# A minibinder against a Methylobacterium endonuclease

## The starting design

The target is an endonuclease from Methylobacterium, possibly a single domain of it, and the binder is a 70-residue miniprotein.

Target sequence: MTAFATRPRPAEPHVTFQDFVASRPDEEKWELIEGCFVMQAQPSIDHQIITSNLDRLLNDALERTAPGRIAVPNPAIDLSPTIRGHTYVPDIAIIDLAEFEPGQNVVGTLYLAVEIISPSDRRRISRLNRRKIDVKLAGYEALPTCEAVLLIEQRAFEVTLSERAGHGWVRRRMTDPDDRLVIASAGLDCRLGDVYARTTLARARR

Starting binder: MSEEEYEELLEFLESIQDELEEIIREKYKEYPNLEIIIYPEDGYFIIEFIDDDDDEEIESIYYPRRKKKR

Computed backbone of the complex, before any changes:
Amino acid sequence: MTAFATRPRPAEPHVTFQDFVASRPDEEKWELIEGCFVMQAQPSIDHQIITSNLDRLLNDALERTAPGRIAVPNPAIDLSPTIRGHTYVPDIAIIDLAEFEPGQNVVGTLYLAVEIISPSDRRRISRLNRRKIDVKLAGYEALPTCEAVLLIEQRAFEVTLSERAGHGWVRRRMTDPDDRLVIASAGLDCRLGDVYARTTLARARR
Amino acid sequence: MSEEEYEELLEFLESIQDELEEIIREKYKEYPNLEIIIYPEDGYFIIEFIDDDDDEEIESIYYPRRKKKR
């Protein structure tokens, strides 16, 4: 029999990143990105419209093609089993429907991540000298279960899809509203313009 | 970031929890699209406040880390 001595904190419990997040108001979304604690900016209405459109499109496809999976907005993904010191909150993630318990708000992996790009996503984090979005994309692609990452621009019709292909990743950029957005692993096949439907961008088009 | 540095940062954030909440509340009055980045560097804990709408730094606050080095 092996005994392991507990290392209690003097007079206080051990605090984790998840404990910090739990102490914050529910509306704050916090990420851990290689030693940086990052509170996300509140999303614009157009950002939320894109999220709503895509969540519906993905779930309609998943119900037909992979009913054990579900697209959910803003779940916390703890990447620490794969990449220590990383927890992200994608705008949408496809997760396993059977792999969480009642009351659970953090999951350990995903099948697909959606990031709707804000100006700060392309800002270099000075401590890391890397753009936040580049760090997160690499993090998602390192997850063994991750099959795709979708990057969506808010201020133009522009979507980049990164899909797992053998030992690497194939990336495609789509900029025409009539382009087909096809994500085979999710069973999605829609117009690019469907993602942007009813946004200010779509309504300004002639 | 080392495990020791991670634990130090968590203790720091707990110690300023009420101050942080007040600062965030005040910043939201002027900057509805507020992003915050917090990290240790060079003997400080640094809190950066960013206006995500313009991708412009609003300010940074530097807190000396708990123990002084001799």
């Amino acid at each position: 029999m092996t005994a392991f001595a507990t290392r209690p904190r003097p007079a206080e419990p051990h605090v984790t990143f998840q404990d910090f997040v739990a102490s914050r108001p529910d509306e704050e979304k916090w990420e851990l990105i290689e030693g940086c604690f990052v509170m996300q900016a509140q999303p614009s209405i157009d950002h939320q419209i894109i999220t709503s459109n895509l969540d519906r499109l993905l779930n309609d496809a998943l119900e037909r093609t992979a009913p054990g999976r579900i697209a959910v907005p803003n779940p916390a993904i703890d990447l620490s089993p794969t990449i220590r010191g990383h927890t992200y909150v994608p705008d949408i993630a496809i997760i396993d429907l059977a792999e969480f318990e009642p009351g659970q708000n953090v999951v350990g992996t995903l099948y697909l991540a959606v990031e709707i790009i804000s100006p700060s996503d392309r800002r270099r984090i000075s401590r890391l000298n890397r753009r936040k979005i580049d760090v997160k994309l690499a993090g998602y692609e390192a997850l063994p279960t991750c099959e795709a990452v979708l990057l969506i621009e808010q201020r133009a019709f522009e979507v980049t899809l990164s899909e797992r292909a053998g030992h690497g990743w194939v990336r495609r950029r789509m900029t025409d509203p009539d382009d087909r957005l096809v994500i085979a692993s999710a069973g999605l096949d829609c117009r690019l313009g469907d993602v942007y439907a009813r946004t200010t961008l779509a309504r300004a088009r002639r | 970031m080392s495990e020791e540095e991670y634990e130090e940062l968590l203790e720091f954030l707990e110690s300023i929890q009420d101050e942080l909440e007040e600062i965030i509340r005040e910043k939201y009055k002027e900057y509805p699209n507020l992003e915050i980045i917090i990290y240790p560097e060079d003997g400080y804990f640094i809190i950066e406040f960013i206006d995500d709408d313009d991708d412009e730094e609003i300010e940074s606050i530097y807190y000396p880390r708990r123990k002084k080095k001799r």

All structures here are computed, and each mutation's effect is read from a predicted interface rather than measured. Residues belong to the binder unless marked as the target's.

The binder lays a helix and the edge of a three-stranded sheet against the target. Its first strand pairs with a target strand, with Ile36 and Ile38 making backbone hydrogen bonds to target Met39 and Phe37. From the helix, Tyr6, Leu9, Leu10 and Leu13 gather around target Phe37. The other side is polar: Asp52 hydrogen-bonds to target Ser118 and Ser120, while Glu48 and Asp55 form salt bridges with target Arg123. This design is the first running best.

## The helix and the polar flank

The first mutant combines Leu13Ser, Leu20Met and Asp55Glu, and it ranks lower than the start. Ser13 still meets target Phe20 and Phe37, but offers these rings far less nonpolar surface. Met20 reaches target Phe20, Arg24 and Trp30, while Glu55 stays beside target Pro119 and loses the salt bridge to target Arg123. The smaller side chain at 13 is a plausible cost, though it is not tested alone.

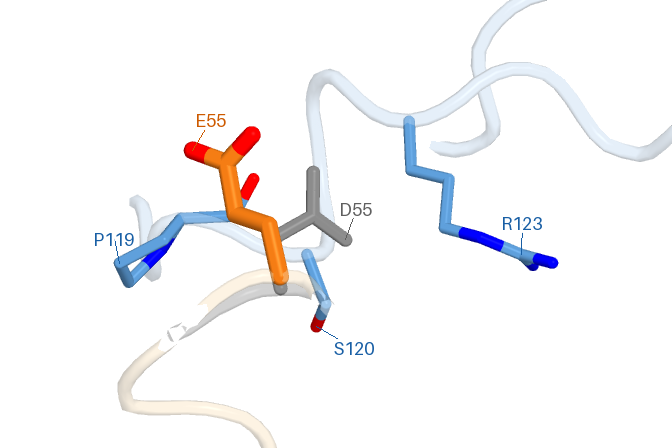
Asp55Glu beside target Pro119, Ser120 and Arg123, with the old side chain gray, the new one orange and target residues blue. Throughout, dashed lines are the polar contacts of just the one model drawn; the text counts only contacts that most of the models share.

Asp52His, in the loop after the second strand, is expected to give a weaker binder. Histidine keeps hydrogen bonds to target Ser118 and Ser120 but loses the one to that second serine's backbone. A compact carboxylate probably suits this cluster of donors better than a ring does.

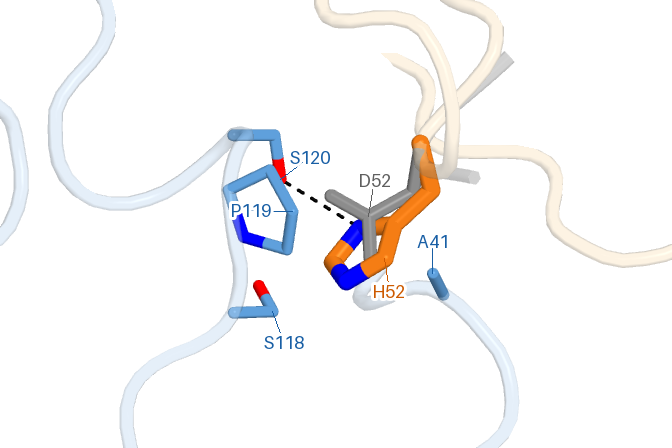
Asp52His with target Ala41, Ser118, Pro119 and Ser120.

With Glu21Asn, on the helix, computed binding goes up. The glutamate only grazes target Arg24, whereas the shorter asparagine hydrogen-bonds to it, suggesting that placement matters more here than opposite charge. Gln17 also gains a hydrogen bond to target His14, although Tyr28 leaves target Met39. This mutant becomes the running best.

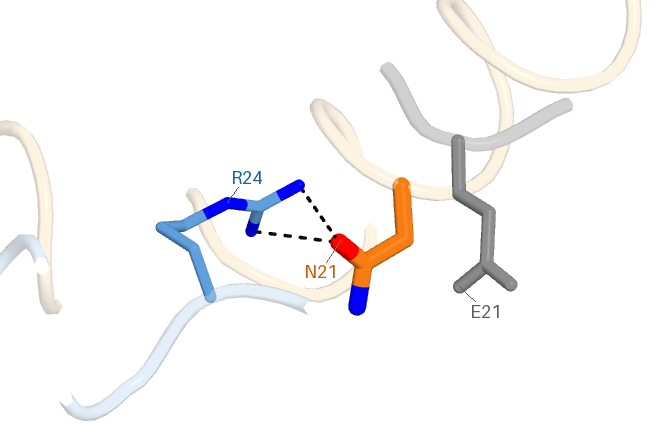
Glu21Asn next to target Arg24.

Glu14Leu, Leu20Asp and Arg65Trp together come out far behind in the prediction. Position 14 moves from target Pro13 and His14 to target Val15 and Phe20, and Tyr6 slips off target Thr16 and Phe17. Asp20 loses the leucine's faint touch on target Arg24, and position 65 has no lasting contact in either form. Putting a charge in place of Leu20 may unsettle the helix, but the mutations cannot be separated.

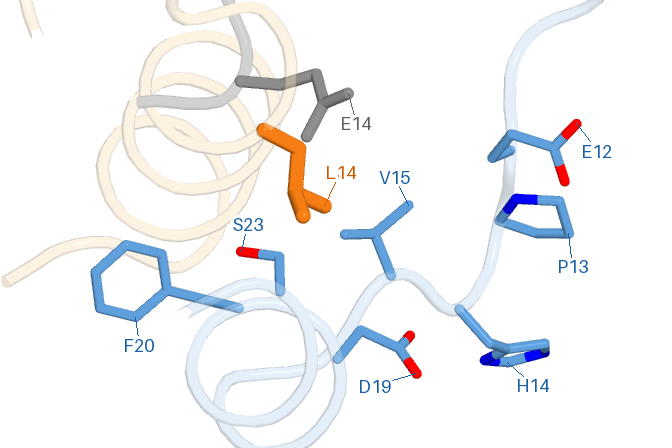
Glu14Leu among target Pro13, His14, Val15, Phe20 and nearby residues.

## The paired strand and its supports

A mutant carrying Glu19Leu, Ile36Met and Pro40Gln ranks lower than the running best. Position 19 stays off the target, and Met36 keeps the strand pairing while adding contact with target Trp30. Pro40 rests against target Arg127 and hydrogen-bonds to it through the backbone, whereas Gln40 hardly reaches it. The proline's rigidity may help hold the end of the strand in place.

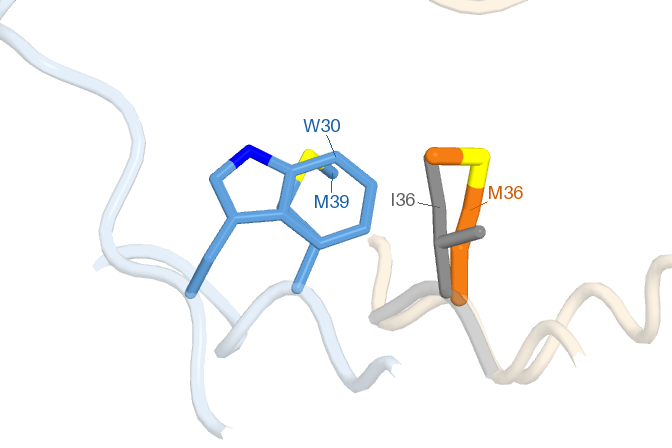
Ile36Met with target Trp30 and Met39.

Computed binding drops steeply with Glu19Leu, Leu20Gln and Pro40Asp. Leu19 again makes no steady contact, and Gln20 only brushes target Phe20, Arg24 and Trp30. Asp40 keeps the backbone hydrogen bond to target Arg127 but lacks the ring's close fit, and it forms no salt bridge in return. Both replacements of Pro40 give up that fit, though neither is tested alone.

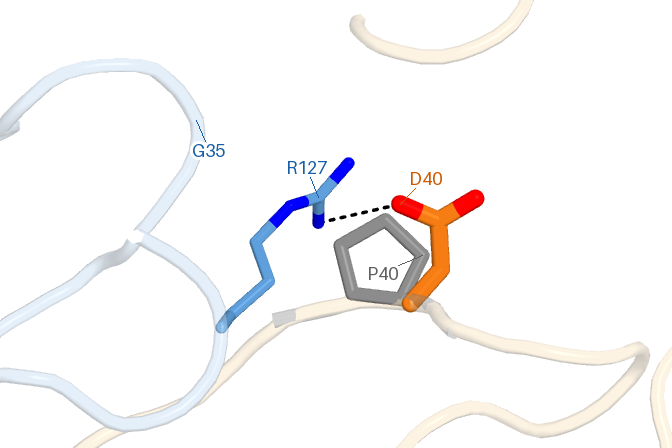
Pro40Asp beside target Gly35 and Arg127.

Leu10Gln, Tyr39His and Ile61Val are expected to make a much weaker binder. The pose shifts, Gln10 loses the leucine's contacts with target His14, Thr16 and Phe37, and Tyr6 comes away from target Thr16 and Phe17. His39 remains against target Cys36 and Arg127 without the tyrosine's hydrogen bond to target Ser126. Position 61 is off the interface. A polar amide at the hydrophobic patch is a likely contributor.

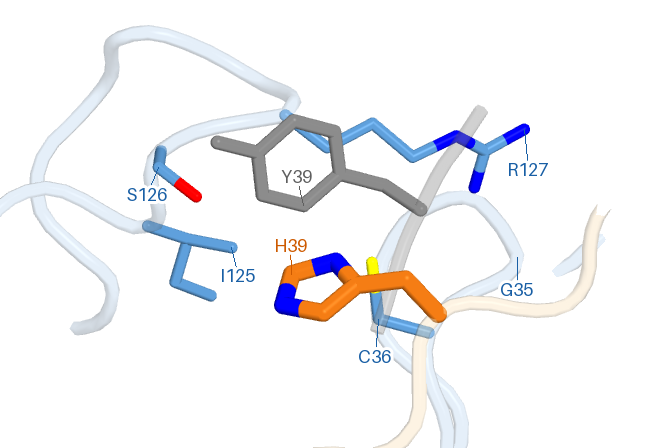
Tyr39His with target Gly35, Cys36, Ile125, Ser126 and Arg127.

The combination of Leu9Glu, Tyr44Val and Glu57Gln also ranks far lower. In a shifted pose, Glu9 leaves target Phe37 and hydrogen-bonds to the backbone of target His14 and Val15. Position 44 has no steady target contact, and position 57 only skims target Arg123 in either form. A carboxylate is a poor substitute for leucine against a phenyl ring, which may explain why the helix moves.

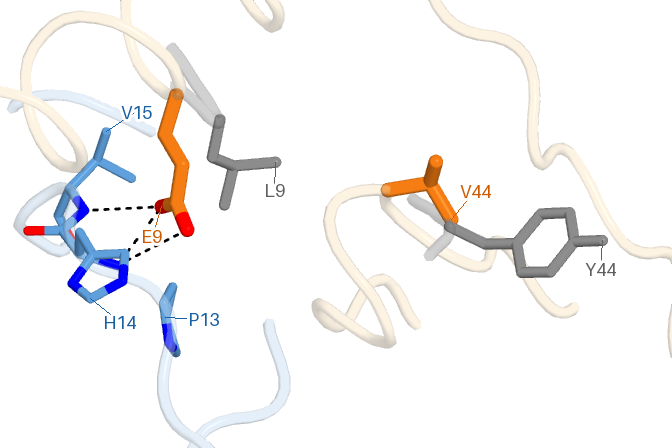
Leu9Glu and Tyr44Val with target Pro13, His14 and Val15, the old binder laid onto the new pose.

Phe45Asn alone, on the second strand, puts the mutant far behind in the prediction. Neither side chain has a steady target contact, yet the pose shifts, Tyr6 loses target Thr16 and Phe17, and Ile37 loses target Cys36. The effect is presumably indirect: the phenylalanine may belong to the core that holds helix and sheet together, a space that a small polar residue fills poorly.

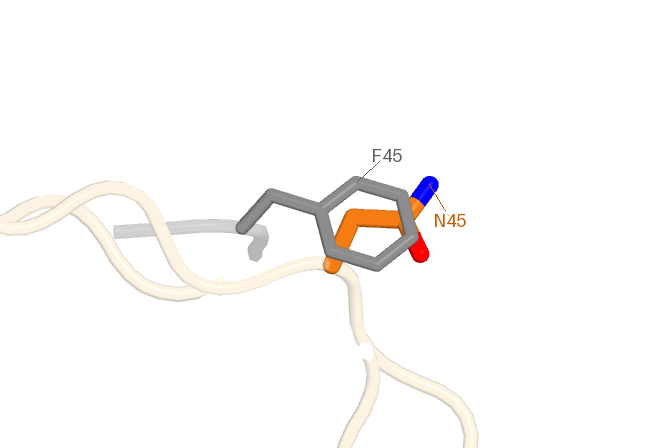
Phe45Asn, with the old binder laid onto the new pose and no target residue near enough to draw.

With Glu3Gln, Leu34Ile and Glu59Tyr, computed binding falls sharply. The mutant has no reliable placement on the target, so its contacts cannot be read. In the running best, Glu3 grazes target Arg84, Leu34 lies against target Met39, and Glu59 is off the interface. These contacts do not explain so large a loss.

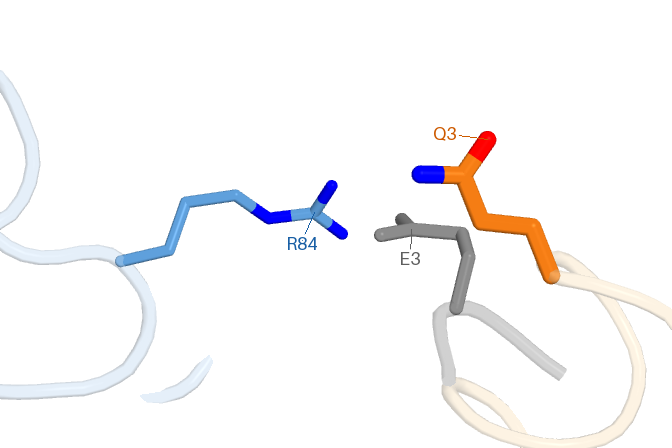
Glu3Gln near target Arg84, the mutant laid onto the earlier design's pose.

Ile36Val, Glu41Gln and Asp55Gly come out ahead in the prediction. Val36 preserves the pairing with target Met39 and adds contact with target Trp30, but Met36 did so too in a lower-ranked mutant, so that contact is no sufficient explanation. Gln41 only skims target Ser126 and Arg127. Gly55 largely withdraws from target Pro119, while Glu48 regains a salt bridge to target Arg123, perhaps because that flank is less crowded. No single mutation can take the credit, and all three pass into the running best.

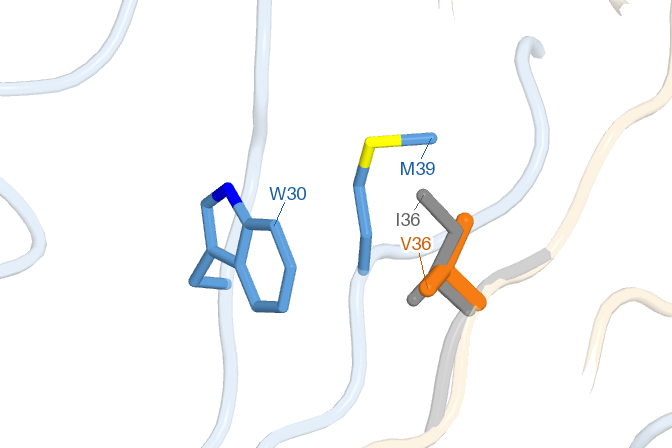
Ile36Val between target Trp30 and Met39.

## The helix face and the sheet's edges

Tyr6Met leaves computed binding about level. Methionine gives up contact with target Thr16 and Phe17, including the hydrogen bond to the latter's backbone, but keeps target Phe37 and reaches target Leu32. Nonpolar contact appears to be enough here. The running best keeps its tyrosine.

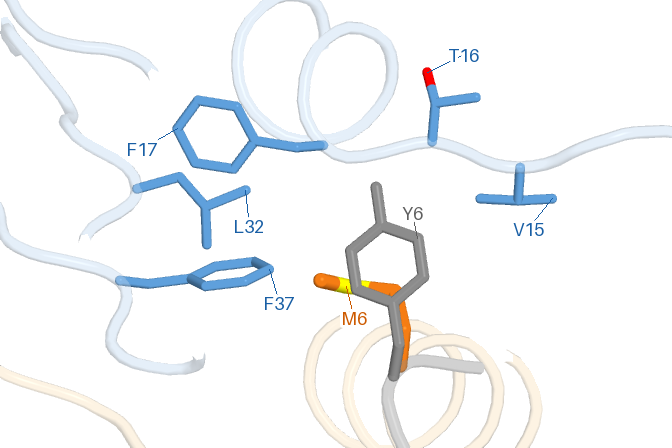
Tyr6Met with target Val15, Thr16, Phe17, Leu32 and Phe37.

Glu57Val, on the third strand, ranks about the same and is not carried forward. It removes a salt bridge that Glu57 now makes with target Arg123, which the valine hardly touches. That bridge seems dispensable, possibly because Glu48 also pairs with the arginine.

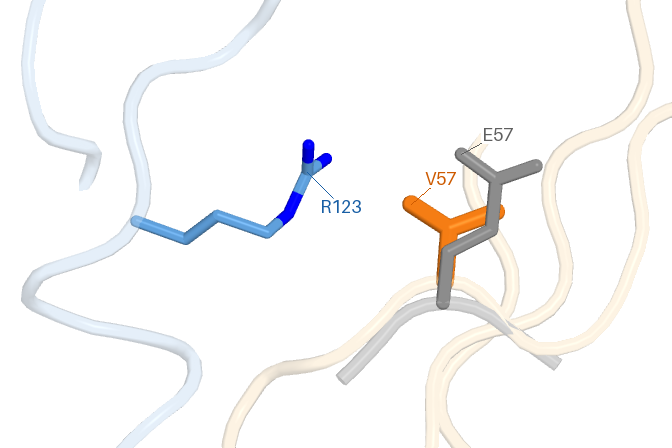
Glu57Val beside target Arg123.

The prediction is essentially unchanged by Glu7Leu. Leucine reaches target Val15 from a helix position that had no steady contact, while Gln17 loses its hydrogen bond to target His14. Extra nonpolar surface at this rim brings no evident gain, and Glu7 stays.

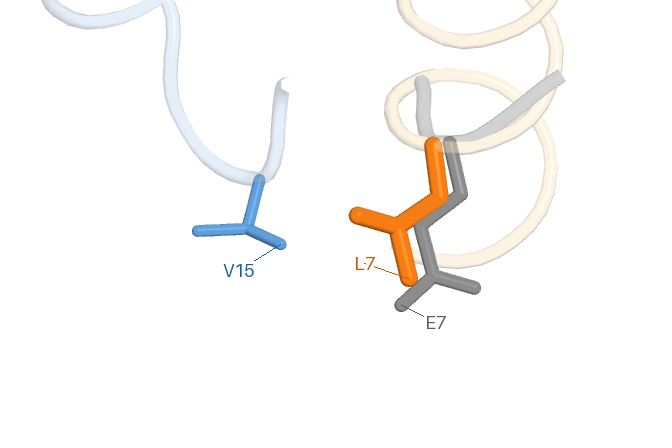
Glu7Leu next to target Val15.

Leu13Trp, Leu20Tyr and Val36Leu are expected to give a far weaker binder. Trp13 and Tyr20 keep the leucines' contacts and both extend to target Trp30, while Leu36 loses that residue but stays paired with target Met39. Leu10, Glu14 and Gln17 all leave target His14, though the same happens with Glu57Val at no clear cost. Enlarging all three side chains may overfill the space around the target tryptophan.

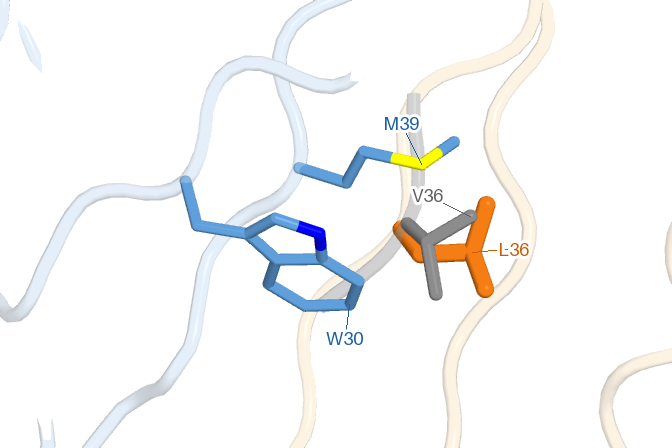
Val36Leu with target Trp30 and Met39.

Tyr6Phe comes out roughly even with the running best and is not kept. Without the hydroxyl, the hydrogen bond to the backbone of target Phe17 disappears, but the ring sits against target Phe17, Leu32 and Phe37. As with methionine, the hydrogen bond looks optional.

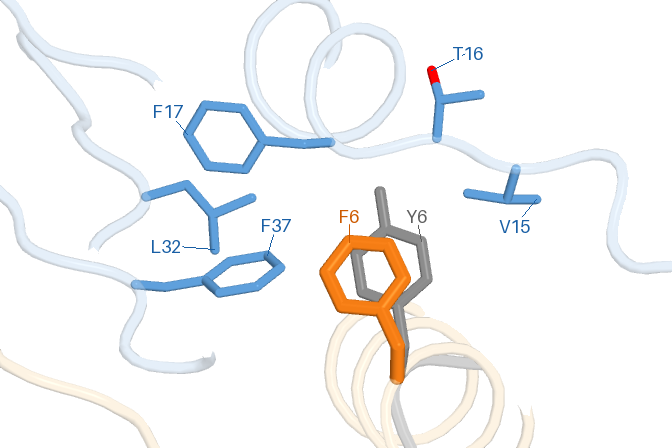
Tyr6Phe with target Val15, Thr16, Phe17, Leu32 and Phe37.

Combining Tyr6Phe with Glu14Leu and Gln17Gly makes little difference to computed binding, so the running best stands. Phe6 meets target Leu32 and Phe37, Leu14 turns toward target Val15 and Phe20, and Gly17 loses the hydrogen bonds to target His14 and Ser23. New nonpolar contacts may offset the polar losses. Glu14Leu is tolerated here, which suggests that its earlier steep drop owed more to Leu20Asp or Arg65Trp.

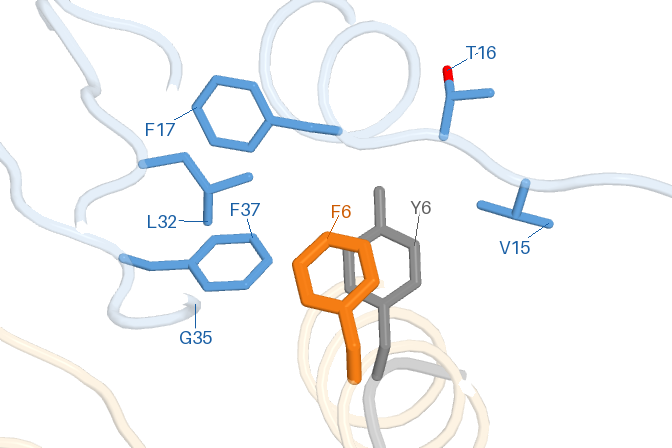
Tyr6Phe in the triple mutant, with target Val15, Thr16, Phe17, Leu32, Gly35 and Phe37.

## What this target wants

The best design overall carries Glu21Asn, Ile36Val, Glu41Gln and Asp55Gly. It ranks higher than the start, and its interface is predicted with confidence.

Final binder: MSEEEYEELLEFLESIQDELNEIIREKYKEYPNLEVIIYPQDGYFIIEFIDDDDGEEIESIYYPRRKKKR

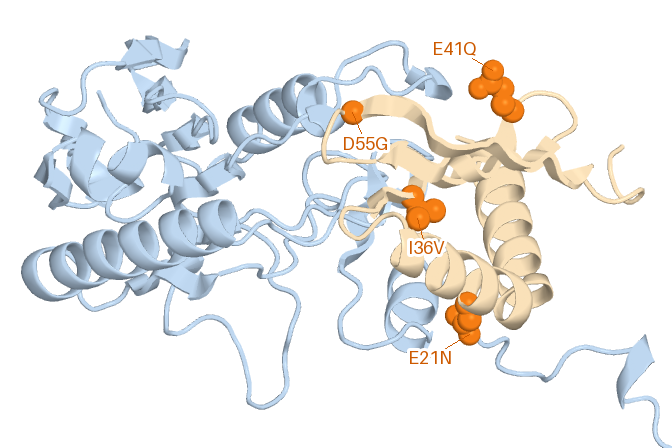
The final complex, with the target pale blue, the binder pale orange and side chains that differ from the start as orange spheres.

The predictions favor a strand paired with target Phe37 and Met39 through positions 36 and 38, with a compact valine at 36 and Pro40 against target Arg127. Beside it, they favor leucines at 9, 10 and 13 covering target Phe37, and another at 20. This evidence comes from combined mutations, so it supports the pattern more firmly than any one residue. Position 6 accepts tyrosine, phenylalanine or methionine.

Single mutations point to Asn21 for target Arg24, Asp52 for target Ser118 and Ser120, and Phe45 as probable support within the binder. Glu48 supplies a counter-charge to target Arg123 in the best design, while the side chains at 7, 14, 17 and 57 appear more flexible in their requirements.

The predictions argue against polar residues on the helix's hydrophobic face or at position 45, several bulky side chains crowded around target Trp30, and replacing Pro40 or Asp52.